Mutating an antibody against an Mth938-like domain protein

The target is an Mth938-like domain-containing protein from Hyphomicrobiales: MSHRGSLLCLPDGIWAWEITAAGMIDSASLARVAAQADRIDTLIIGTGGDVWIAPPSLRAGLREQKIVLDTMQTGPAIRTYNVMLGEGRRVAAALIAVP

The starting binder is an antibody Fv, with heavy-chain and light-chain variable domains: VH: QVQLVQSGAEVKKPGSSVKVSCKASGGTFGILAGGWVRQAPGQGLEWVGSVFRNRGIANYARKFQGRVTITADKSSNIAYMELTSLRFEDTAVYYCARMFNLSITGGDIYIGLTTYVWGQGTTVTVSS VL: QSALTQPPSASGSPGQSVTISCTGTYNDVGDFNYVSWYQQHAGKVPKLMIFEDNFRYSGVPDRFSGSKSGNTASLTVSGLQAEDEADYYCSSYLGDGIYQVFGGGTKLTVL

Folding the sequences together gives this model.
């Protein structure tokens, strides 16, 4: 099954994500992640094809919920997510589509 | 870790229906794609179908199309498989499974069916 | 029947290496399909050993390894131990990701 567009991969399911570029990422766009923070140790953000540095306030807010943020391009993010999931870790992903 | 607990064994007559349940319990784990795999006595594993928990979208193996319905209840963390018009050859152990994997090709994200967690199995026996 | 062909049996002595093959037909394996491997002891539920062709699932000993070349995937068990005696199934999905298929299974006997 293929999906066009961005995805959130969370403990409660796979969700379409309206974010199309890393610069649009903020606390509001990650609200579904925050709502499930007690089930997540690590959030992987796949930023599409671009390099993106998460704002310090966003990283700090996730840390306060005990979520470690890791950011990378979407391809590497998918591979990292699959490995951590296979290791039985509590991992979520927010993946920006790559055209 | 997540555990999948299935309903008990069933003995059914040909032409009837069976509905097997699977409840996910235990710790927090990622995306549940409720899937079903069966194994007839002395035979190999056979995929029946799968459903994604949050959208209720189900896909079935061709041989079961029209006879199987796989559903997931978002509120109760329970998945179901119903198989109708039962035949002797449907005698098998039915496993529920958590299935999920991601890949990317040409910018598209693909959802694959790696089976991470298996239920204990539900024996369905079809006999007259 | 199964779209993935495995030998029906394999055997080895303790400490040896055994490789189990899994070959797809032209239409089922060889492009962008990921292969996984499952172990099933007699009377037990299957368990995941290898995913994404060559990654070990949590808790799987490093003597289990997976590889894929062309349309053939392989599971290698090195340092064979008595508890490795089980049935082994490969599995993949079609390129669009919606179908799972299993191999017919290989019974591994430890001599």
């Amino acid at each position: 099954m293929s999906h066009r567009g961005s995805l959130l991969c969370l403990p409660d399911g796979i969700w379409a994500w309206e974010i199309t570029a890393a610069g649009m990422i903020d606390s509001a766009s990650l609200a579904r992640v925050a709502a499930q923070a007690d089930r997540i140790d690590t959030l992987i953000i796949g930023t599409g094809g671009d390099v993106w540095i998460a704002p310090p306030s966003l990283r700090a807010g996730l840390r306060e919920q005990k979520i470690v943020l890791d950011t990378m391009q979407t391809g590497p993010a998918i591979r990292t997510y699959n490995v951590m999931l296979g290791e039985g870790r509590r991992v979520a992903a927010a993946l920006i589509a790559v055209p | 870790q997540v555990q999948l607990v299935q309903s008990g064994a069933e003995v059914k007559k040909p032409g009837s229906s069976v509905k097997v349940s699977c409840k996910a319990s235990g710790g927090t784990f990622g995306i549940l794609a409720g899937g079903w795999v069966r194994q007839a006595p002395g035979q190999g594993l056979e995929w029946v179908g799968s459903v994604f928990r949050n959208r209720g979208i189900a896909n079935y193996a061709r041989k079961f199309q029209g006879r199987v319905t796989i559903t997931a209840d978002k509120s109760s963390n329970i998945a179901y498989m119903e198989l109708t018009s039962l035949r002797f050859e449907d005698t098998a152990v039915y496993y529920c499974a958590r299935m999920f994997n991601l890949s990317i090709t040409g910018g598209d994200i693909y959802i694959g069916l790696t089976t991470y967690v298996w239920g204990q199995g539900t024996t369905v026996t079809v006999s007259s | 029947q199964s779209a993935l062909t495995q030998p029906p049996s394999a055997s080895g002595s303790p400490g040896q290496s055994v490789t189990i093959s899994c070959t797809g037909t032209y239409n089922d394996v060889g492009d962008f399909n990921y292969v996984s491997w499952y172990q099933q002891h007699a009377g037990k539920v299957p368990k995941l050993m290898i995913f994404e062709d060559n990654f070990r699932y949590s808790g799987v000993p490093d003597r289990f390894s997976g590889s894929k070349s062309g349309n053939t995937a392989s599971l290698t068990v090195s340092g064979l131990q008595a508890e490795d005696e089980a049935d082994y199934y490969c599995s993949s999905y079609l390129g669009d990701g919606i179908y799972q298929v299993f191999g017919g299974g290989t019974k591994l006997t430890v001599l």

Residues are numbered sequentially along each chain, not by an antibody scheme. The site takes in the target's N-terminal stretch from M1 to I14, a helical face from I78 to E87, and C-terminal residues including L95, A97 and V98. All structures and binding effects here are computed predictions, not measurements. Each trial is compared with the parent sequence, meaning the best design so far.

1. Judge the variant with heavy-chain Y116->N and light-chain D96->L: does predicted binding drop? Yes, it drops. Heavy-chain CDR3 trades an aromatic ring for a small amide, and light-chain CDR3 trades a charge for a hydrophobic group. Neither design can be placed reliably on the target, so contacts cannot explain the loss.

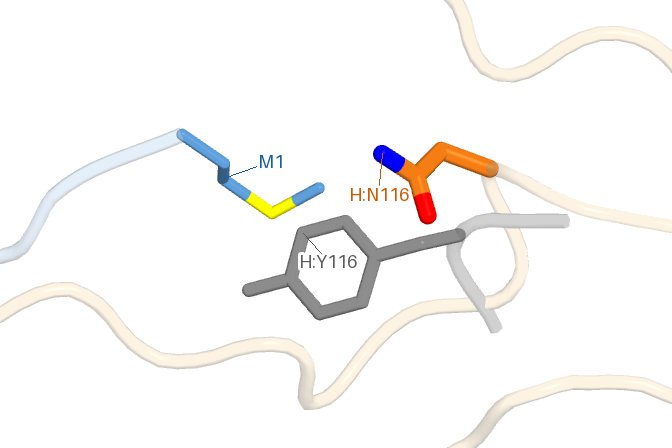
Heavy-chain Y116->N near target M1, with the old binder laid onto the new pose, the old side chain gray, the new one orange and the target blue. In every panel, a dashed line is a polar contact in that particular model; only those that persist from model to model count as bonds in the text.

2. Give me a call on heavy-chain F100->W with Y116->I: keep, cut, or indifferent? Cut; predicted binding worsens. One CDR3 ring grows while another gives way to a branched aliphatic group. The binding geometry is uncertain before and after, and neither mutation can be blamed alone.

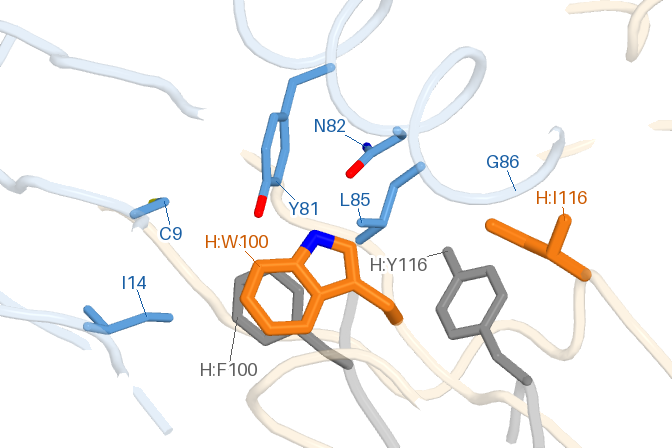
Heavy-chain F100->W and Y116->I with target C9, I14, Y81, N82, L85 and G86.

3. Is it true that heavy-chain N54->H with F100->I would leave binding unaffected? No, binding is predicted to drop. CDR2 gains an imidazole and CDR3 loses a phenyl ring, but there is still no trustworthy arrangement of the complex to interpret.

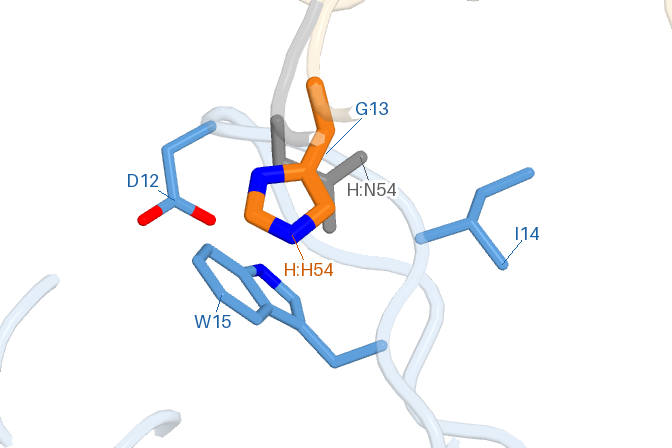
Heavy-chain N54->H with target D12, G13, I14 and W15.

4. What do heavy-chain I109->N and light-chain S58->Y do to affinity for the target? They lower the computed affinity. The first makes a hydrophobic CDR3 position polar, and the second adds bulk to light-chain CDR2. With the antibody's placement unresolved, the cause is unclear. The starting design remains the parent sequence.

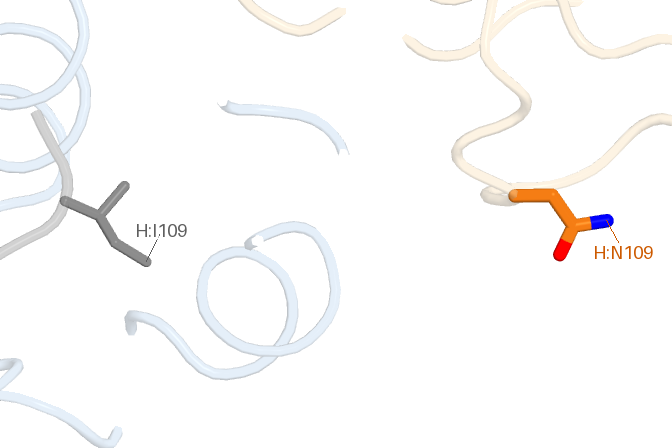
Heavy-chain I109->N, with the old binder laid onto the new pose and no target residue near enough to draw.

5. Is heavy-chain I109->F expected to increase affinity? Yes, a large increase is expected. The antibody now takes up a well-defined position. Heavy-chain F109 forms a backbone-to-backbone hydrogen bond with target H3 and nestles against target H3, G5, L7, I78, L95 and A97. This mostly nonpolar patch joins both ends of the target to its helix, and a broad, flat ring plausibly fills it better than isoleucine does. The mutation enters the parent sequence.

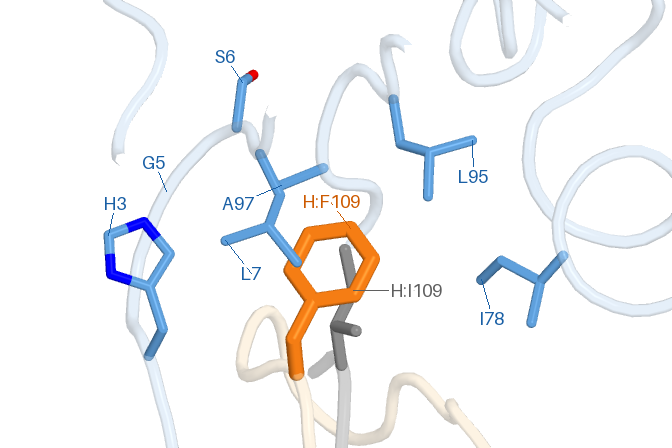
Heavy-chain I109->F with target H3, G5, S6, L7, I78, L95 and A97.

6. Would the heavy-chain N101->G variant outcompete the parent sequence for the target? No, it is predicted to lose. The asparagine hydrogen-bonds to target N82, which glycine only grazes. The antibody also shifts: heavy-chain F100, L102 and F109 pick up contacts, but heavy-chain V2 loses its hold on target E87 and G88. Removing the amide and loosening the backbone probably both disturb how the loop sits.

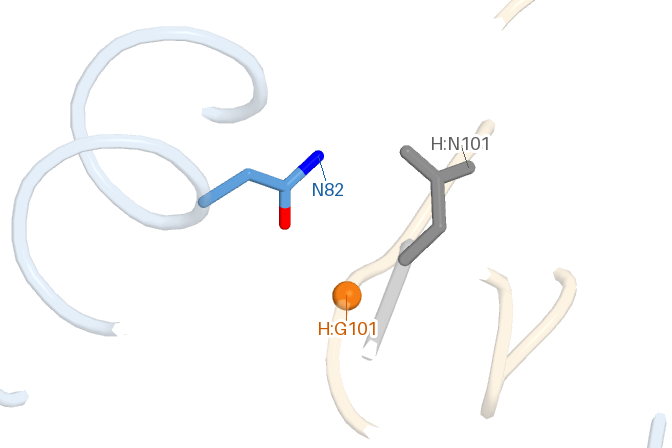
Heavy-chain N101->G beside target N82.

7. Judge the variant with heavy-chain F52->R and light-chain F55->Y: does predicted binding drop? Yes, it drops sharply. Light-chain Y55 rests against target R79 as phenylalanine does, and even adds a hydrogen bond to it. Heavy-chain position 52 makes no lasting target contact in either form, so the contacts do not explain the result. Arginine might unsettle the antibody's own loops, but the mutations are not tested separately.

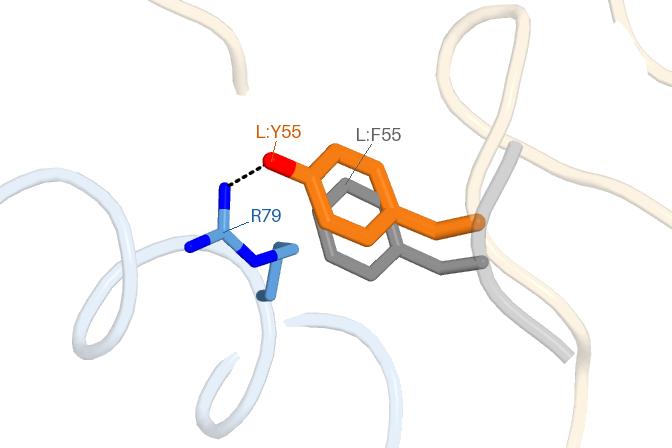
Light-chain F55->Y beside target R79.

8. Give me a call on heavy-chain L32->H with D108->N: keep, cut, or indifferent? Keep; predicted binding improves greatly. Heavy-chain position 108 exchanges a salt bridge with target R4 for a neutral hydrogen bond, while position 32 has no consistent target contact before or after. Heavy-chain I31 gains packing against target C9 and Y81, and heavy-chain G107 gains a backbone hydrogen bond with target G5, although light-chain F51 leaves target R79. Better seating of the loops may outweigh the lost charge pair. Neither mutation earns the credit alone, and both join the parent sequence.

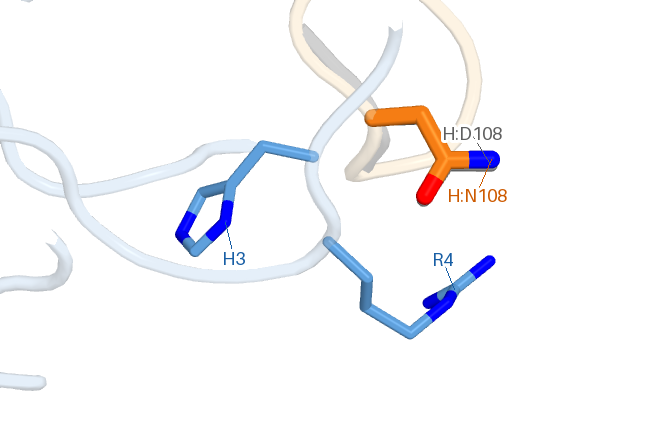
Heavy-chain D108->N with target H3 and R4.

9. Is it true that heavy-chain I104->E with I111->F would leave binding unaffected? No, modelled binding drops. Heavy-chain F111 preserves the contacts with target M1 and I14 and also reaches L7. Heavy-chain E104 hydrogen-bonds to the backbone of target V98, but loses A97 and brings a charge up against I78. Elsewhere, heavy-chain I31 parts from target C9, and heavy-chain N108 loses its hydrogen bond to target R4. Charge on a nonpolar surface is a plausible cause, though this pair cannot establish it.

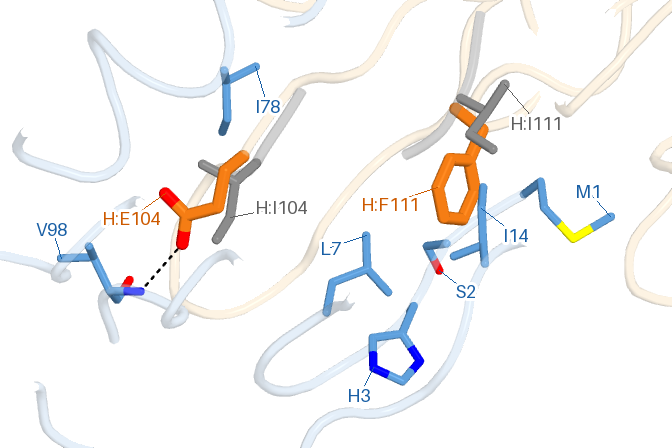
Heavy-chain I111->F and I104->E with target M1, L7, I14, I78 and V98.

10. What do heavy-chain G30->N and I31->N do to affinity? They lower the predicted affinity a great deal. Heavy-chain I31 lies against target C9, G13, I14, Y81 and L85, whereas asparagine there merely brushes L85. Heavy-chain N30 and H32 take over part of that surface, but heavy-chain R98 loses its hydrogen bonds to the backbone of target L85 and G86, as does heavy-chain G107 with target G5. The pair seems to remove a hydrophobic anchor and disturb CDR3 with it.

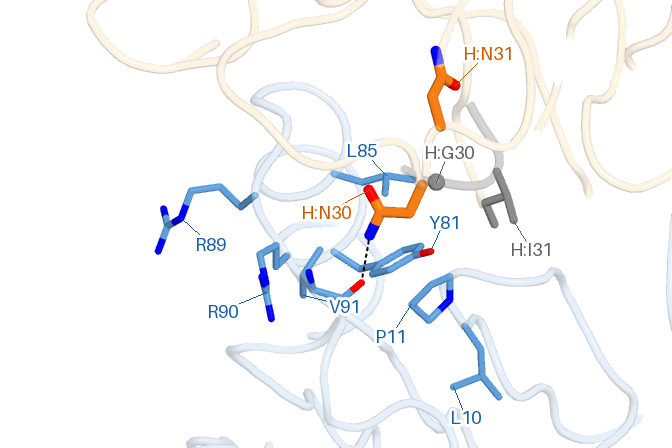
Heavy-chain I31->N and G30->N with target L10, P11, Y81, L85 and R89 to V91.

11. Is light-chain D96->G expected to increase affinity? No, a decrease is expected. The aspartate sits against target M1 and hydrogen-bonds to its backbone through both side chain and main chain. Glycine maintains none of this. The carboxylate probably helps secure the target's N-terminus, and a more flexible loop may explain why even the main-chain bond goes.

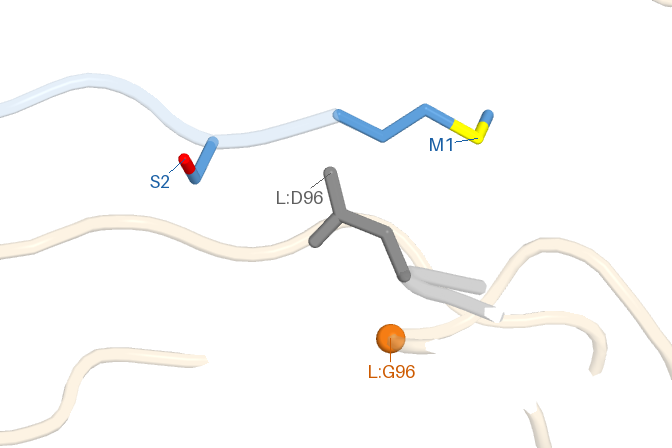
Light-chain D96->G with target M1 and S2.

12. Would a variant with only heavy-chain I104->E outcompete the parent sequence? No, it is expected to lose. Isoleucine covers target I78, A97 and V98; glutamate gives up A97 and adds a hydrogen bond to the V98 backbone. As in trial 9, heavy-chain I31 loses target C9 and heavy-chain N108 loses its bond to target R4. Glutamate is thus enough to cause those changes, and its new bond probably fails to repay the cost of stripping water from a charge.

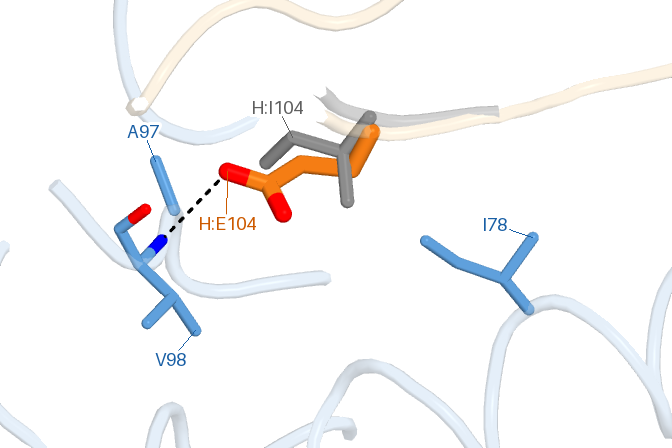
Heavy-chain I104->E with target I78, A97 and V98.

13. Judge the variant with heavy-chain I31->N and R55->F: does computed binding drop? Yes, it drops. Heavy-chain N31 keeps target G13 and I14 and bonds to the L10 backbone, but lets go of C9, Y81 and L85. Heavy-chain F55 settles on target M1 and I14, where arginine hardly reaches M1, and heavy-chain H32 engages target L85. Meanwhile, light-chain Y57 loses target E87. The new contacts may explain why the loss is milder than in trial 10, although the effect of heavy-chain N31 is isolated in neither.

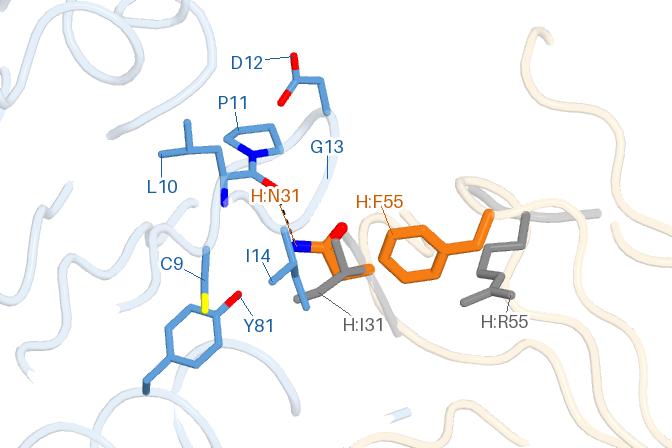
Heavy-chain I31->N and R55->F with target C9 to I14 and Y81.

14. Give me a call on heavy-chain S103->F: keep, cut, or indifferent? Cut; predicted binding worsens. Serine and phenylalanine alike only skim target I78, and heavy-chain R98 gains packing against target G86, so the contacts offer no clear cause. Perhaps the ring is left exposed, adding hydrophobic surface with nowhere to bury it.

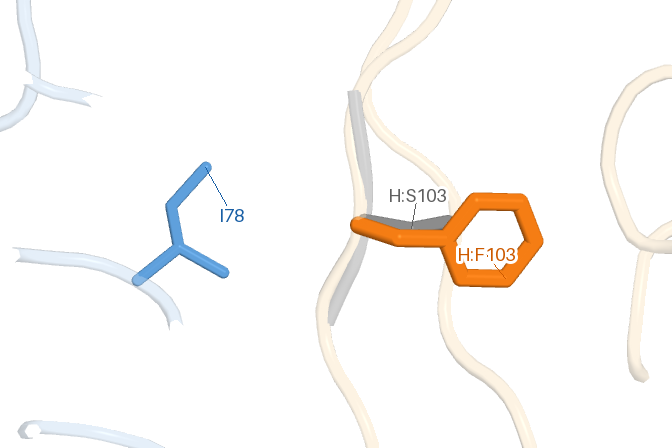
Heavy-chain S103->F near target I78.

15. Is it true that heavy-chain I104->E with N108->D would leave binding unaffected? No, the prediction is weaker binding. Heavy-chain E104 engages only target V98, losing I78 and A97. Restoring heavy-chain D108 does not restore its earlier salt bridge: it scarcely meets target H3 and R4, and asparagine's hydrogen bond is gone. The nearby carboxylates may repel each other, but the glutamate is unfavorable alone, so the aspartate's share is uncertain.

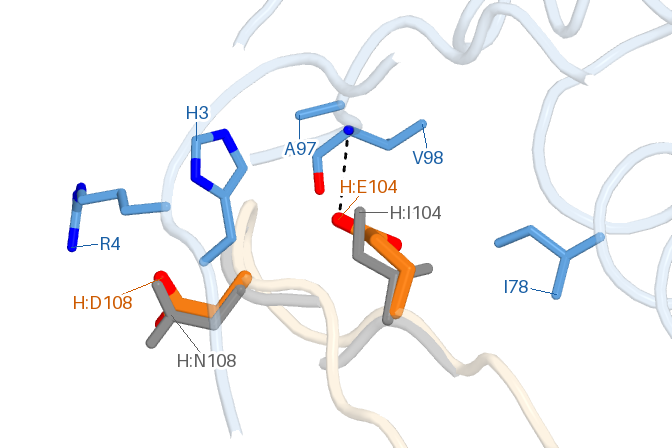
Heavy-chain I104->E and N108->D with target H3, R4, I78, A97 and V98.

16. What does heavy-chain Y116->G do to affinity? It lowers the modelled affinity steeply. Tyrosine lies across target N82, V83 and G86 on the helix, and glycine has no side chain to replace it. Hydrogen bonds from heavy-chain V2, R98 and G106 to target E87, G86 and R4, respectively, also disappear, and heavy-chain R53 approaches the similarly charged target R39. The ring appears to brace the wider interface.

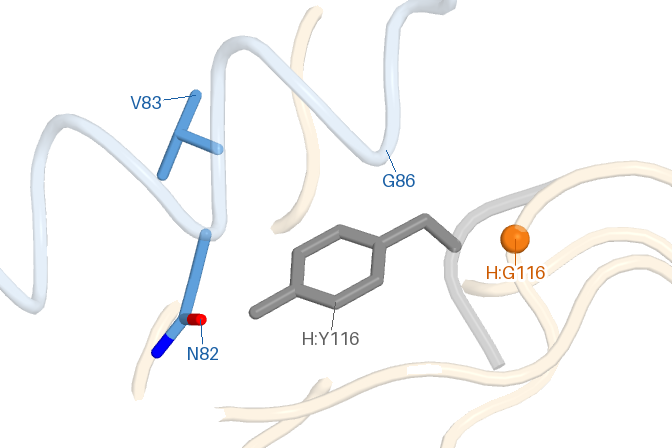
Heavy-chain Y116->G with target N82, V83 and G86.

The best design overall comes from trial 8, carries heavy-chain L32->H, D108->N and I109->F, and is predicted to bind far better than the start: VH: QVQLVQSGAEVKKPGSSVKVSCKASGGTFGIHAGGWVRQAPGQGLEWVGSVFRNRGIANYARKFQGRVTITADKSSNIAYMELTSLRFEDTAVYYCARMFNLSITGGNFYIGLTTYVWGQGTTVTVSS VL: QSALTQPPSASGSPGQSVTISCTGTYNDVGDFNYVSWYQQHAGKVPKLMIFEDNFRYSGVPDRFSGSKSGNTASLTVSGLQAEDEADYYCSSYLGDGIYQVFGGGTKLTVL

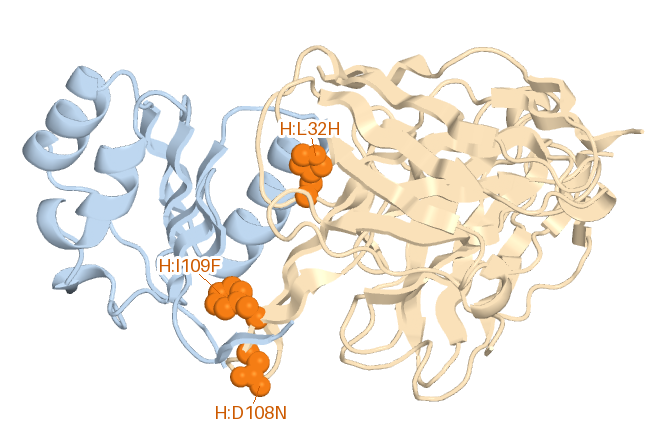
The whole final complex, with the target pale blue, the binder pale orange and side chains that differ from the start as orange spheres.

What, then, does this target want? The predictions favor hydrophobic side chains where there is a surface to receive them. On the heavy chain, that means phenylalanine at 109 against target L7, I78, L95 and A97, isoleucine at 104 beside target V98, and tyrosine at 116 along the helix. Heavy-chain I31, spanning target C9, I14, Y81 and L85, probably belongs with them, though its evidence comes from paired mutations.

Around these anchors, the predictions favor well-placed polar groups: heavy-chain N101 at target N82, light-chain D96 at target M1, and heavy-chain N108 at target R4, whose gain is seen only together with heavy-chain H32. The favored design also runs the backbone of heavy-chain G107, F109 and I111 along target G5, H3 and M1. The predictions disfavor glycine in place of contacting side chains, glutamate at heavy-chain 104 and a bulky ring at heavy-chain 103. An extra hydrogen bond or salt bridge is not enough reason to prefer a design; check what happens to the packing around it.